The target is a bacterial protein of the phosphoglycerate mutase family. Its binding site combines a helical surface of leucines and glutamates with a polar pocket rich in arginine and histidine.

Target sequence: MRKIILLCFLFIAMATLQAQESVEKTTTYFLIRHAEKVRENPADKNPDLNERGFQRAENWEKVLQHISFDAIYSTDYKRTLNTVVPISKKLNLAPIIYNPSKVNFELFQLENLGKNVLIVGHSNTIPQFVNGLIKQQKYQEMEDDEFSHLYIVTIKGKENTDLLLYFDF

Starting binder sequence: QSAMDRFFKVAKSLYEQFLEYLDELGPSPATRRARERAEDLMARLARIYRLYQEAKAALEDDDDDDDYR

The predicted pose of the binder on its target:
Amino acid sequence: MRKIILLCFLFIAMATLQAQESVEKTTTYFLIRHAEKVRENPADKNPDLNERGFQRAENWEKVLQHISFDAIYSTDYKRTLNTVVPISKKLNLAPIIYNPSKVNFELFQLENLGKNVLIVGHSNTIPQFVNGLIKQQKYQEMEDDEFSHLYIVTIKGKENTDLLLYFDF
Amino acid sequence: QSAMDRFFKVAKSLYEQFLEYLDELGPSPATRRARERAEDLMARLARIYRLYQEAKAALEDDDDDDDYR
């Protein structure tokens, strides 16, 4: 069974005759925390954005609108989903839900090879996501009042670069 | 452990070996197209496998996600 699958995979790939110039693909991840959230009820585990948070979400659309995103990933929380609503609507690109505690970085990279990807998450998950992509323990958790960070990770083959930018709003 | 886990592990290993084979042949229109098709297929398999893993995890009833800030 496995040998037959192996032969089919190789045969299909080798039967390709159409010429195209081959370029090693670049994958670029853009990673942000959700915008400002309601804090009045500490027992609420799924607070939505507050008024400033909705304004910041609009600002993220302005910042990111000229990037040709192929995918948007969000955790399944009101605050993360609503942070990317403006850019999602602008690009007509619905977010894909991910579980930040169960990220398989190798699968994520295989799935998104050659793509521009927006990832929204949390102050205690986004820096660790960046660290997983770059295979280094470089970034620590964001402060609880930090909403302005943009992490950019570019991966091409075995090479990667990372940048941290700050967008004051 | 599952048949799906073993299948994906084998498929990924073959994909990597195939890419190495293409590198040994060197760049050409044929090898570039073959690489592109293999990469697209592998991306599709990776998505299917991730969805399988998420479905399996949902059956295990994990409720540890309260602490995200």

The binder is a 69-residue miniprotein with two helices and an acidic tail. Its helices lie against target Glu106, Leu107, Leu110 and Glu111, while its tail reaches target Arg33, His34, Tyr77, Arg79, His122 and Asn124. All structures and outcomes here come from computed predictions, not measurements. Each variant is compared with the parent sequence, the best design up to that point, and edits always name binder positions.

## Variant 1

With Y21F, R37K and R50N, predicted affinity decreases sharply, and the binder cannot be placed reliably. In the parent sequence, Arg50 forms a salt bridge with target Glu111, whereas Tyr21 only grazes the target and Arg37 has no regular partner. Losing the charge pair is the likeliest cause, though it is not isolated.

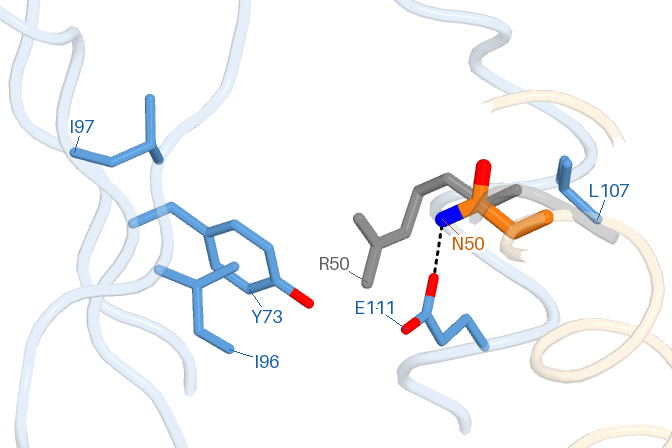
R50N near target Leu107 and Glu111, with the old side chain gray, the new one orange and target residues blue. Throughout, dashed lines are the polar contacts of just the one model drawn; some don't hold up in repeat predictions, and the text doesn't count them.

## Variant 2

E36D, D66G and Y68P together increase predicted affinity. The binder shifts, and its Asp36 gains a salt bridge with target Lys25. Binder Pro68 keeps the tyrosine's contacts with target Tyr77, His122 and Arg79, but not Pro100 or Thr125. Flexible glycine and rigid proline may help shape the tail. All three edits are carried forward.

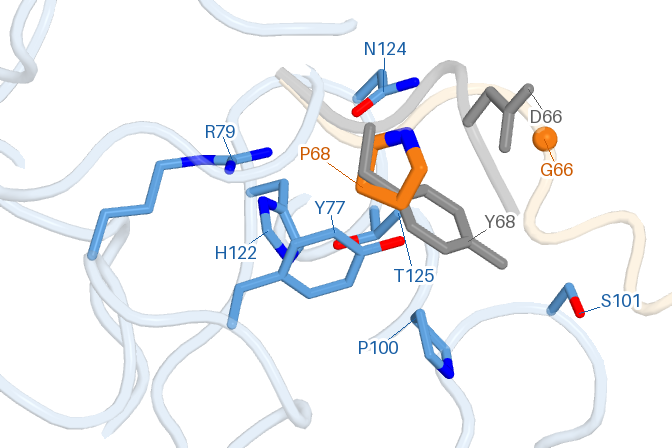
Y68P and D66G near target Tyr77, Arg79, His122 and Asn124.

## Variant 3

L22F, R37Q, R50Q and P68Y cause a large decrease in predicted affinity. No dependable complex emerges. Tyrosine already fitted at binder position 68 in the starting design, so suspicion falls again on replacing Arg50: neutral glutamine cannot form a salt bridge with target Glu111.

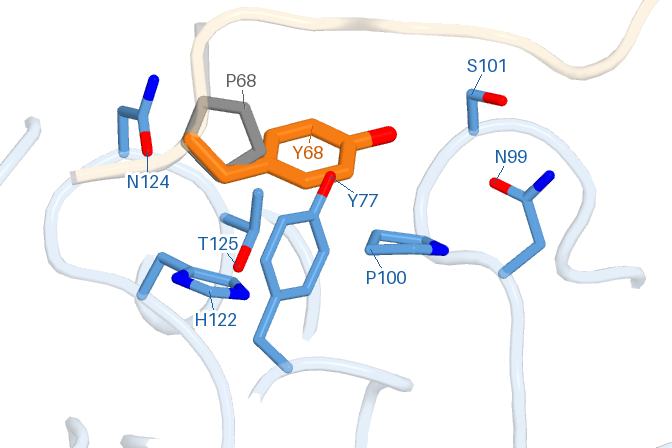
P68Y near target Tyr77, Pro100 and His122.

## Variant 4

A46N alone decreases predicted affinity steeply, leaving the binding mode uncertain. Binder Ala46 rests against target Leu110 and Glu111. Its methyl group probably fills a space too tight for a larger, polar amide.

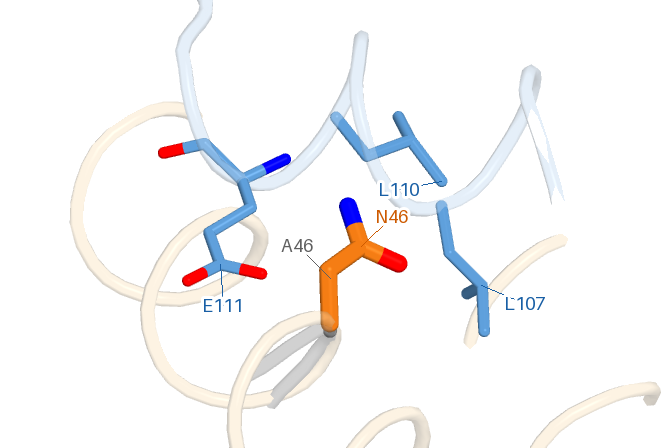
A46N overlaid on the parent pose beside target Leu107, Leu110 and Glu111.

## Variant 5

After F8Y, Q17R and Y21F, predicted affinity decreases greatly, and no clear placement remains. Of these binder positions, only Phe8 has a steady partner, target Leu107. An added hydroxyl may suit that nonpolar contact poorly, but the three effects cannot be separated.

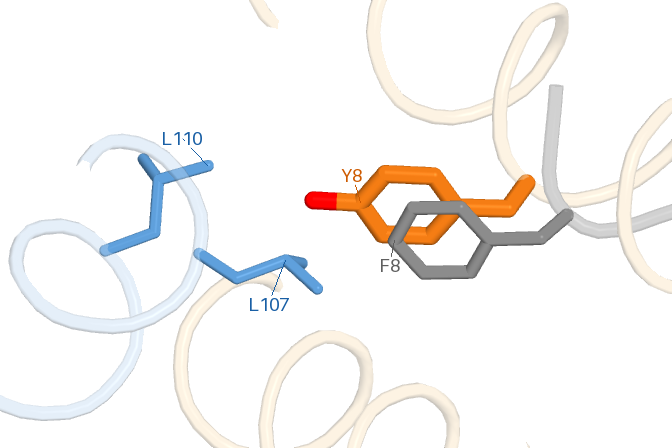
F8Y beside target Leu107 and Leu110.

## Variant 6

The tail edits D64Q, D65H, P68Q and R69D decrease predicted affinity sharply, and the modelled complex becomes unreliable. In the parent sequence, Asp65 and Pro68 contact target Tyr77, and Arg69 pairs with target Glu141. Aspartate at the binder's tip could turn that last attraction into repulsion.

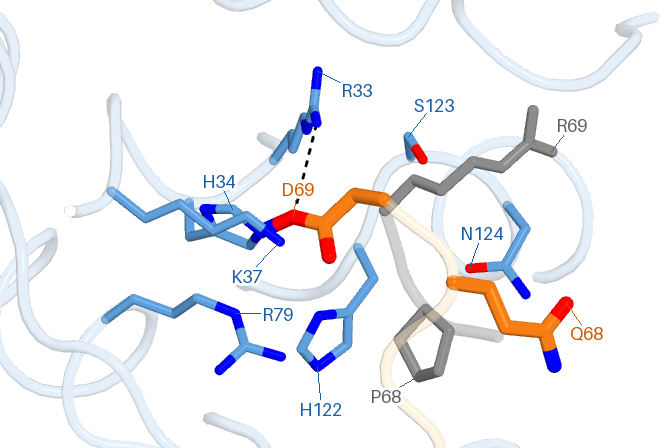
R69D and P68Q near target Arg33, His34, Arg79 and Asn124.

## Variant 7

Y15R brings a large decrease in predicted affinity, with no trustworthy placement. Binder Tyr15 only brushes target Leu110 and Leu113, so its contacts hardly explain the size of the effect. Perhaps a charge is costly beside these leucines, or the ring supports the binder's fold.

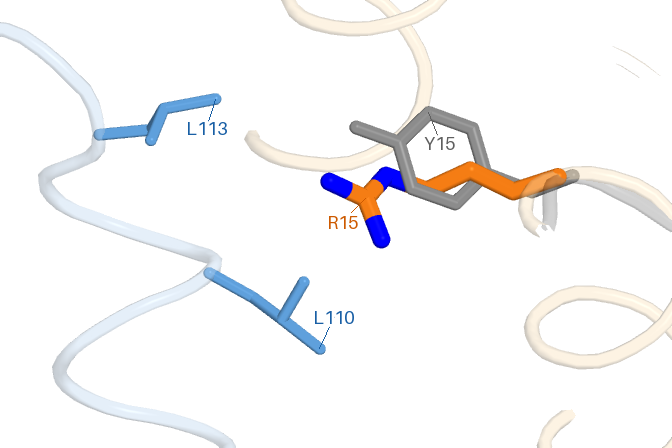
Y15R overlaid on the parent pose beside target Leu110 and Leu113.

## Variant 8

With F8Y, K9E and E24A, predicted affinity decreases. Binder Tyr8 lies against target Leu107 as phenylalanine does, and the other two positions have no regular partners, so the contacts leave the loss unexplained. The complex survives, suggesting that F8Y alone does not account for variant 5.

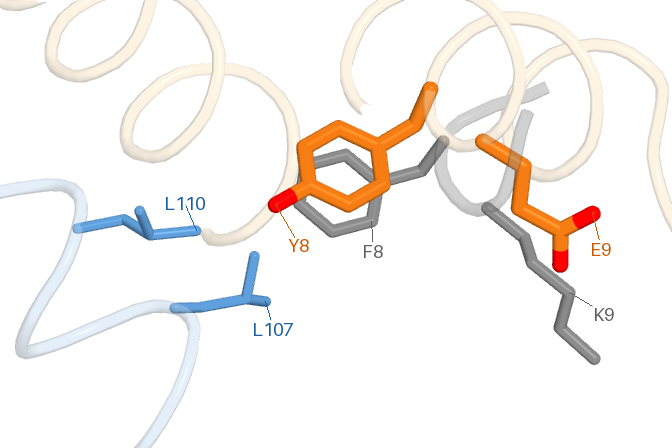
F8Y and K9E with target Leu107 and Leu110.

## Variant 9

Combining Y21F, L41A, R47K and Q53L increases predicted affinity. Binder Lys47 meets target Glu111 much as arginine does, Leu53 only skims target Leu107, and binder positions 21 and 41 have no lasting target contact. The interface offers no clear reason for the gain. All four edits enter the parent sequence.

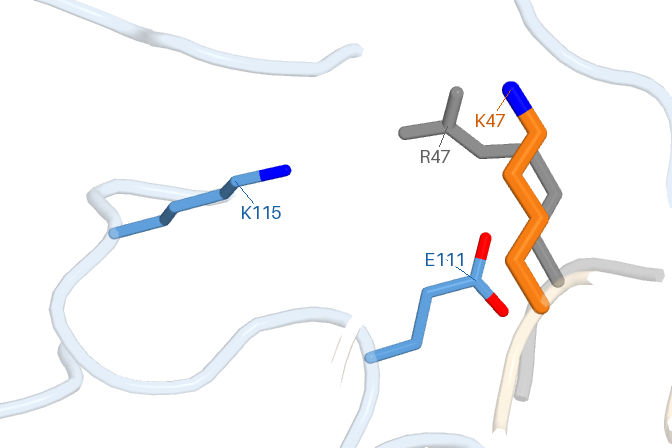
R47K beside target Glu111 and Lys115.

## Variant 10

D36E, A46L and P68Y decrease predicted affinity severely, and the binder has no well-defined position. Two edits restore starting residues that were compatible with a complex. That points to A46L: as with asparagine, extra bulk probably crowds target Leu110 and Glu111, even when it is nonpolar.

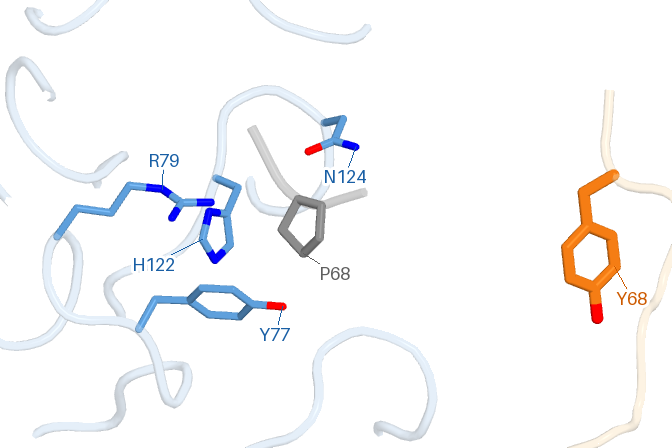
P68Y overlaid on the parent pose near target Tyr77, Arg79 and His122.

## Variant 11

E24A, K47R, D62E and P68W leave predicted affinity essentially unchanged. Binder Trp68 adds contact with target Pro100, Ser101 and Thr125, and binder Arg47 gains a salt bridge with target Glu111. However, the binder loses its Asp62 salt bridge to target Lys102 and its Asp65 hydrogen bond to target Tyr77. Gains and losses may cancel, and the parent sequence stays.

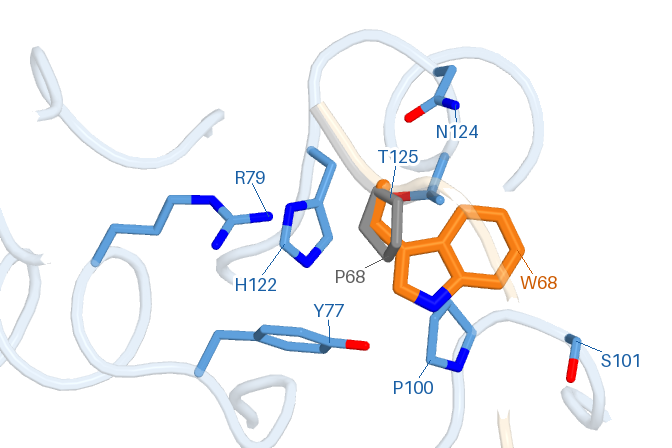
P68W among target Tyr77, Pro100, Ser101, His122 and Thr125.

## Variant 12

For R32M, L53I, P68E and R69K, the decrease in predicted affinity is large, and no reliable structure results. The two helix positions make only glancing contact, which implicates the tail. Lysine keeps the charge of binder Arg69, but may not match its reach toward target Glu141. Glutamate may also fit poorly where binder Pro68 meets target Tyr77.

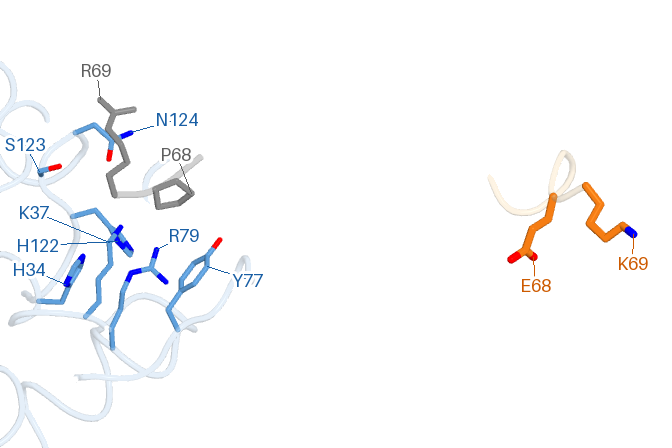
R69K and P68E overlaid on the parent pose near target His34, Tyr77 and Asn124.

## Variant 13

With E24A, K56R and D63Y, predicted affinity increases. Binder Tyr63 settles against target Asn99, where aspartate had no regular partner. The backbones of binder Asp62 and Asp64 gain hydrogen bonds to target Lys102 and Asn99, respectively. The helix edits add no contacts, so a better-seated tail is a plausible but unproven explanation. All three edits are kept.

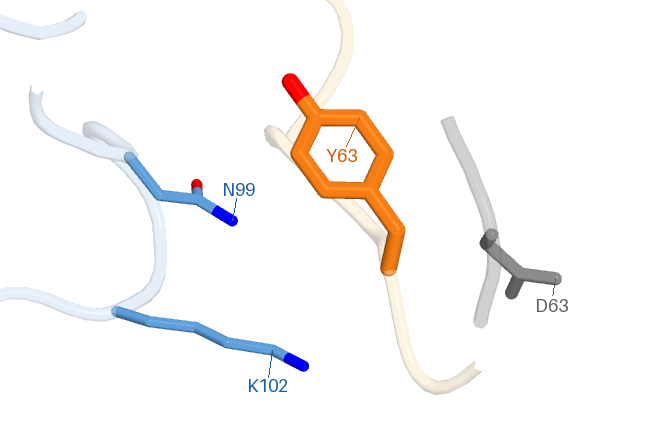
D63Y near target Asn99 and Lys102, with the old binder overlaid on the new pose.

## Variant 14

R35V, D64Q and P68D decrease predicted affinity. Binder Val35 preserves contact with target Val23, but binder Gln64 loses the backbone hydrogen bonds to target Asn99 and Ser101. Binder Asp68 lets go of target Tyr77, Arg79 and His122. New contacts along the first helix apparently cannot compensate for a loosened tail.

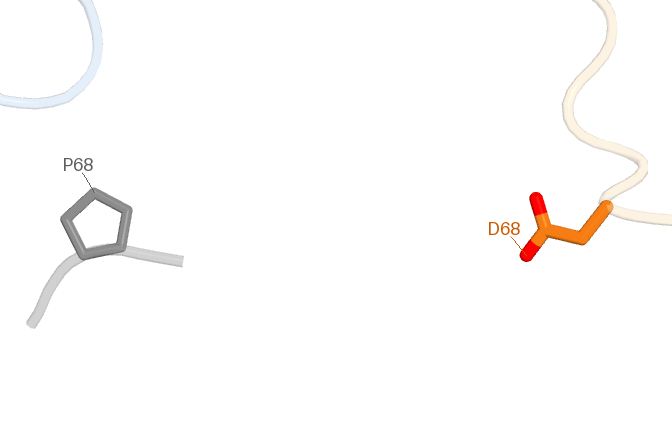
P68D, with the old binder overlaid on the new pose and no target residue close enough to draw.

## Variant 15

Under M42G, R50H, Y63V and D65N, predicted affinity decreases greatly, and the complex is no longer well defined. Each replaced residue has a target partner: Leu110, Glu111, Asn99 and Tyr77, respectively. Glycine removes a nonpolar side chain and histidine is mostly uncharged, so several losses may add up.

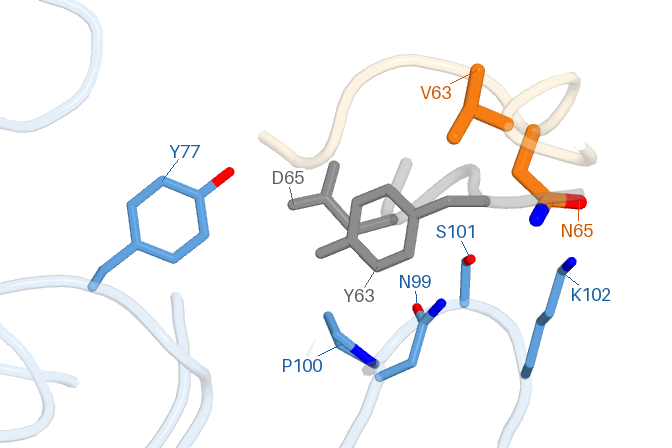
D65N and Y63V overlaid on the parent pose near target Tyr77, Asn99 and Pro100.

## Variant 16

The single edit D61G increases predicted affinity. Neither residue holds a steady target contact, but the backbone hydrogen bond to target Lys102 moves from binder Asp62 to Asp64. Glycine allows a wider range of backbone angles and may let the tail approach with less strain. It joins the parent sequence.

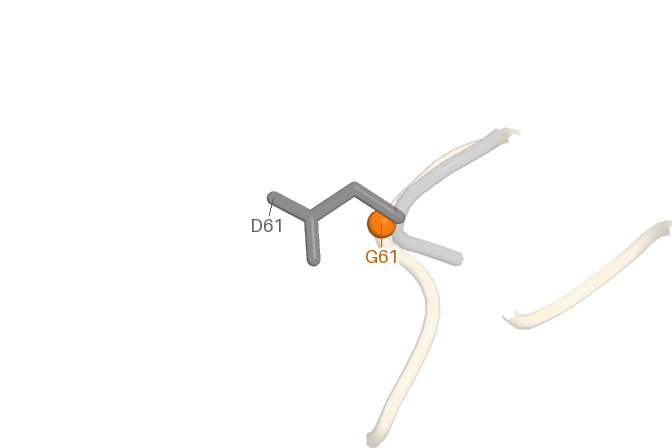
D61G, with no target residue close enough to draw.

## Variant 17

On its own, P68H decreases predicted affinity. Histidine keeps proline's contacts, adds a hydrogen bond to target Tyr77 and reaches target Pro100. Yet binder Asp64 loses its backbone hydrogen bonds to target Asn99, Ser101 and Lys102. A local gain seems to disturb the fit further along the tail.

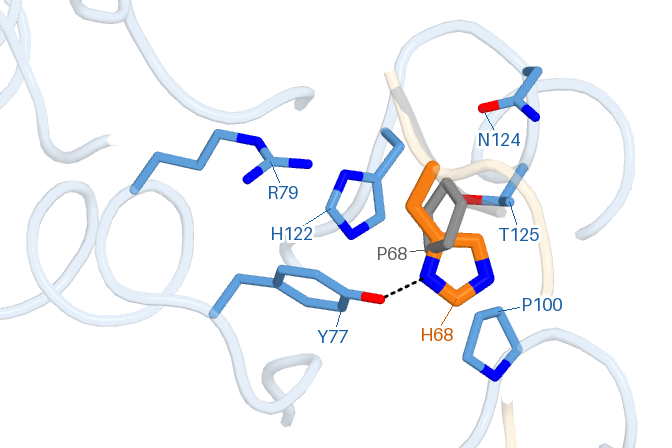
P68H among target Tyr77, Arg79, Pro100 and His122.

## Variant 18

A43L, R50M and D62N produce a steep decrease in predicted affinity, with no credible placement. Neutral residues replace binder Arg50 and Asp62, which pair with target Glu111 and Lys102. Leucine may also be too large where binder Ala43 meets target Glu111. Any of these could contribute.

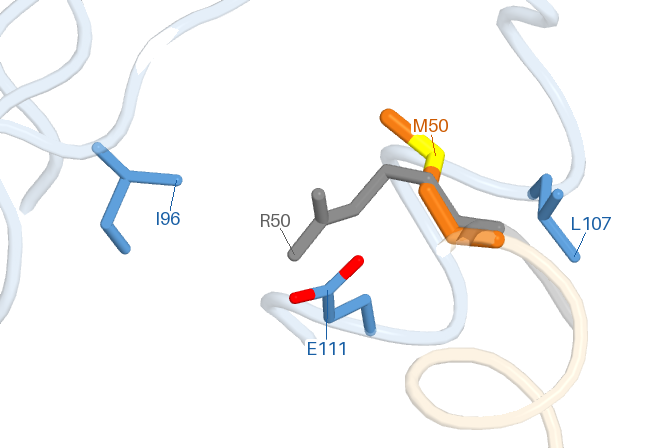
R50M overlaid on the parent pose near target Ile96, Leu107 and Glu111.

## Variant 19

With D62R, predicted affinity decreases. Binder Asp62 forms a salt bridge with target Lys102, whereas arginine makes only faint contact, as expected for like charges. Binder Asp64 also loses its backbone hydrogen bonds to target Asn99 and Lys102, suggesting that the charge pair helps hold this stretch in place.

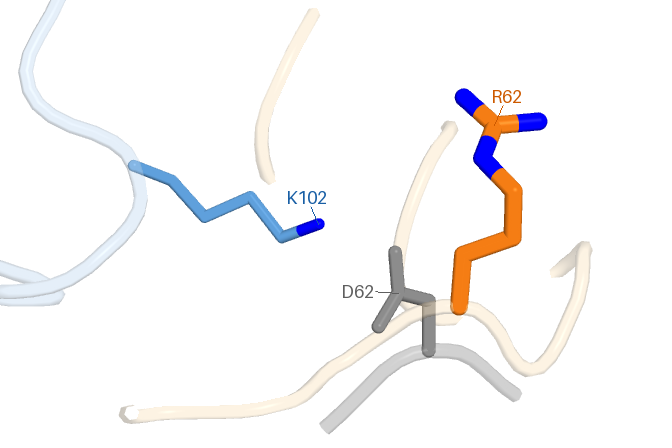
D62R beside target Lys102.

## The resulting design

Variant 16 is the best overall, with a confidently modelled interface and a large increase in predicted affinity over the start. It carries Y21F, E24A, E36D, L41A, R47K, Q53L, K56R, D61G, D63Y, D66G and Y68P.

Final binder sequence: QSAMDRFFKVAKSLYEQFLEFLDALGPSPATRRARDRAEDAMARLAKIYRLYLEARAALEGDYDDGDPR

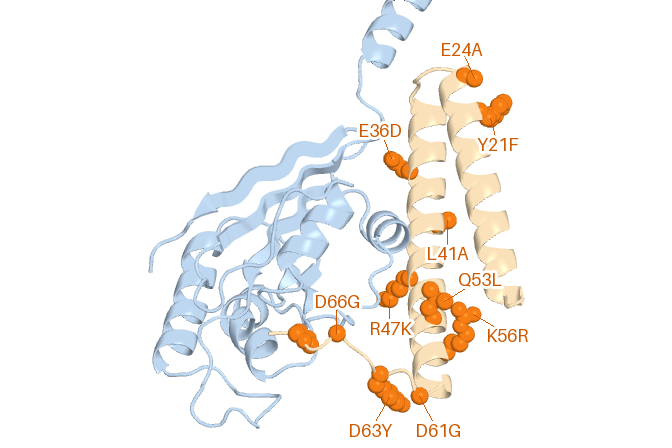
The final complex, with the target pale blue, the binder pale orange and side chains that differ from the start as orange spheres.

## What this target wants

On the helical face, the predictions favor binder Phe8, Met42, Ala46 and Tyr49 against target Leu107 and Leu110, with Tyr15 nearby. Complementary charges surround this patch: binder Lys12 meets target Glu106, binder Arg50 meets target Glu111, and binder Asp36 and Glu39 meet target Lys25. Every variant lacking Arg50 loses much of its predicted affinity, although none changes it alone.

In the binder's tail, they favor flexible Gly61, acidic Asp62 beside target Lys102, and Asp64 and Asp65 placed for hydrogen bonding. Compact Pro68 fits against target Tyr77 and His122, while binder Arg69 offers its backbone to the polar pocket and its charge to target Glu141.

The predictions disfavor bulk at binder position 46, arginine at 15 or 62 and, less certainly, replacing Arg50 or Arg69. They also argue against gaining side-chain contacts at position 68 at the expense of hydrogen bonds elsewhere in the tail.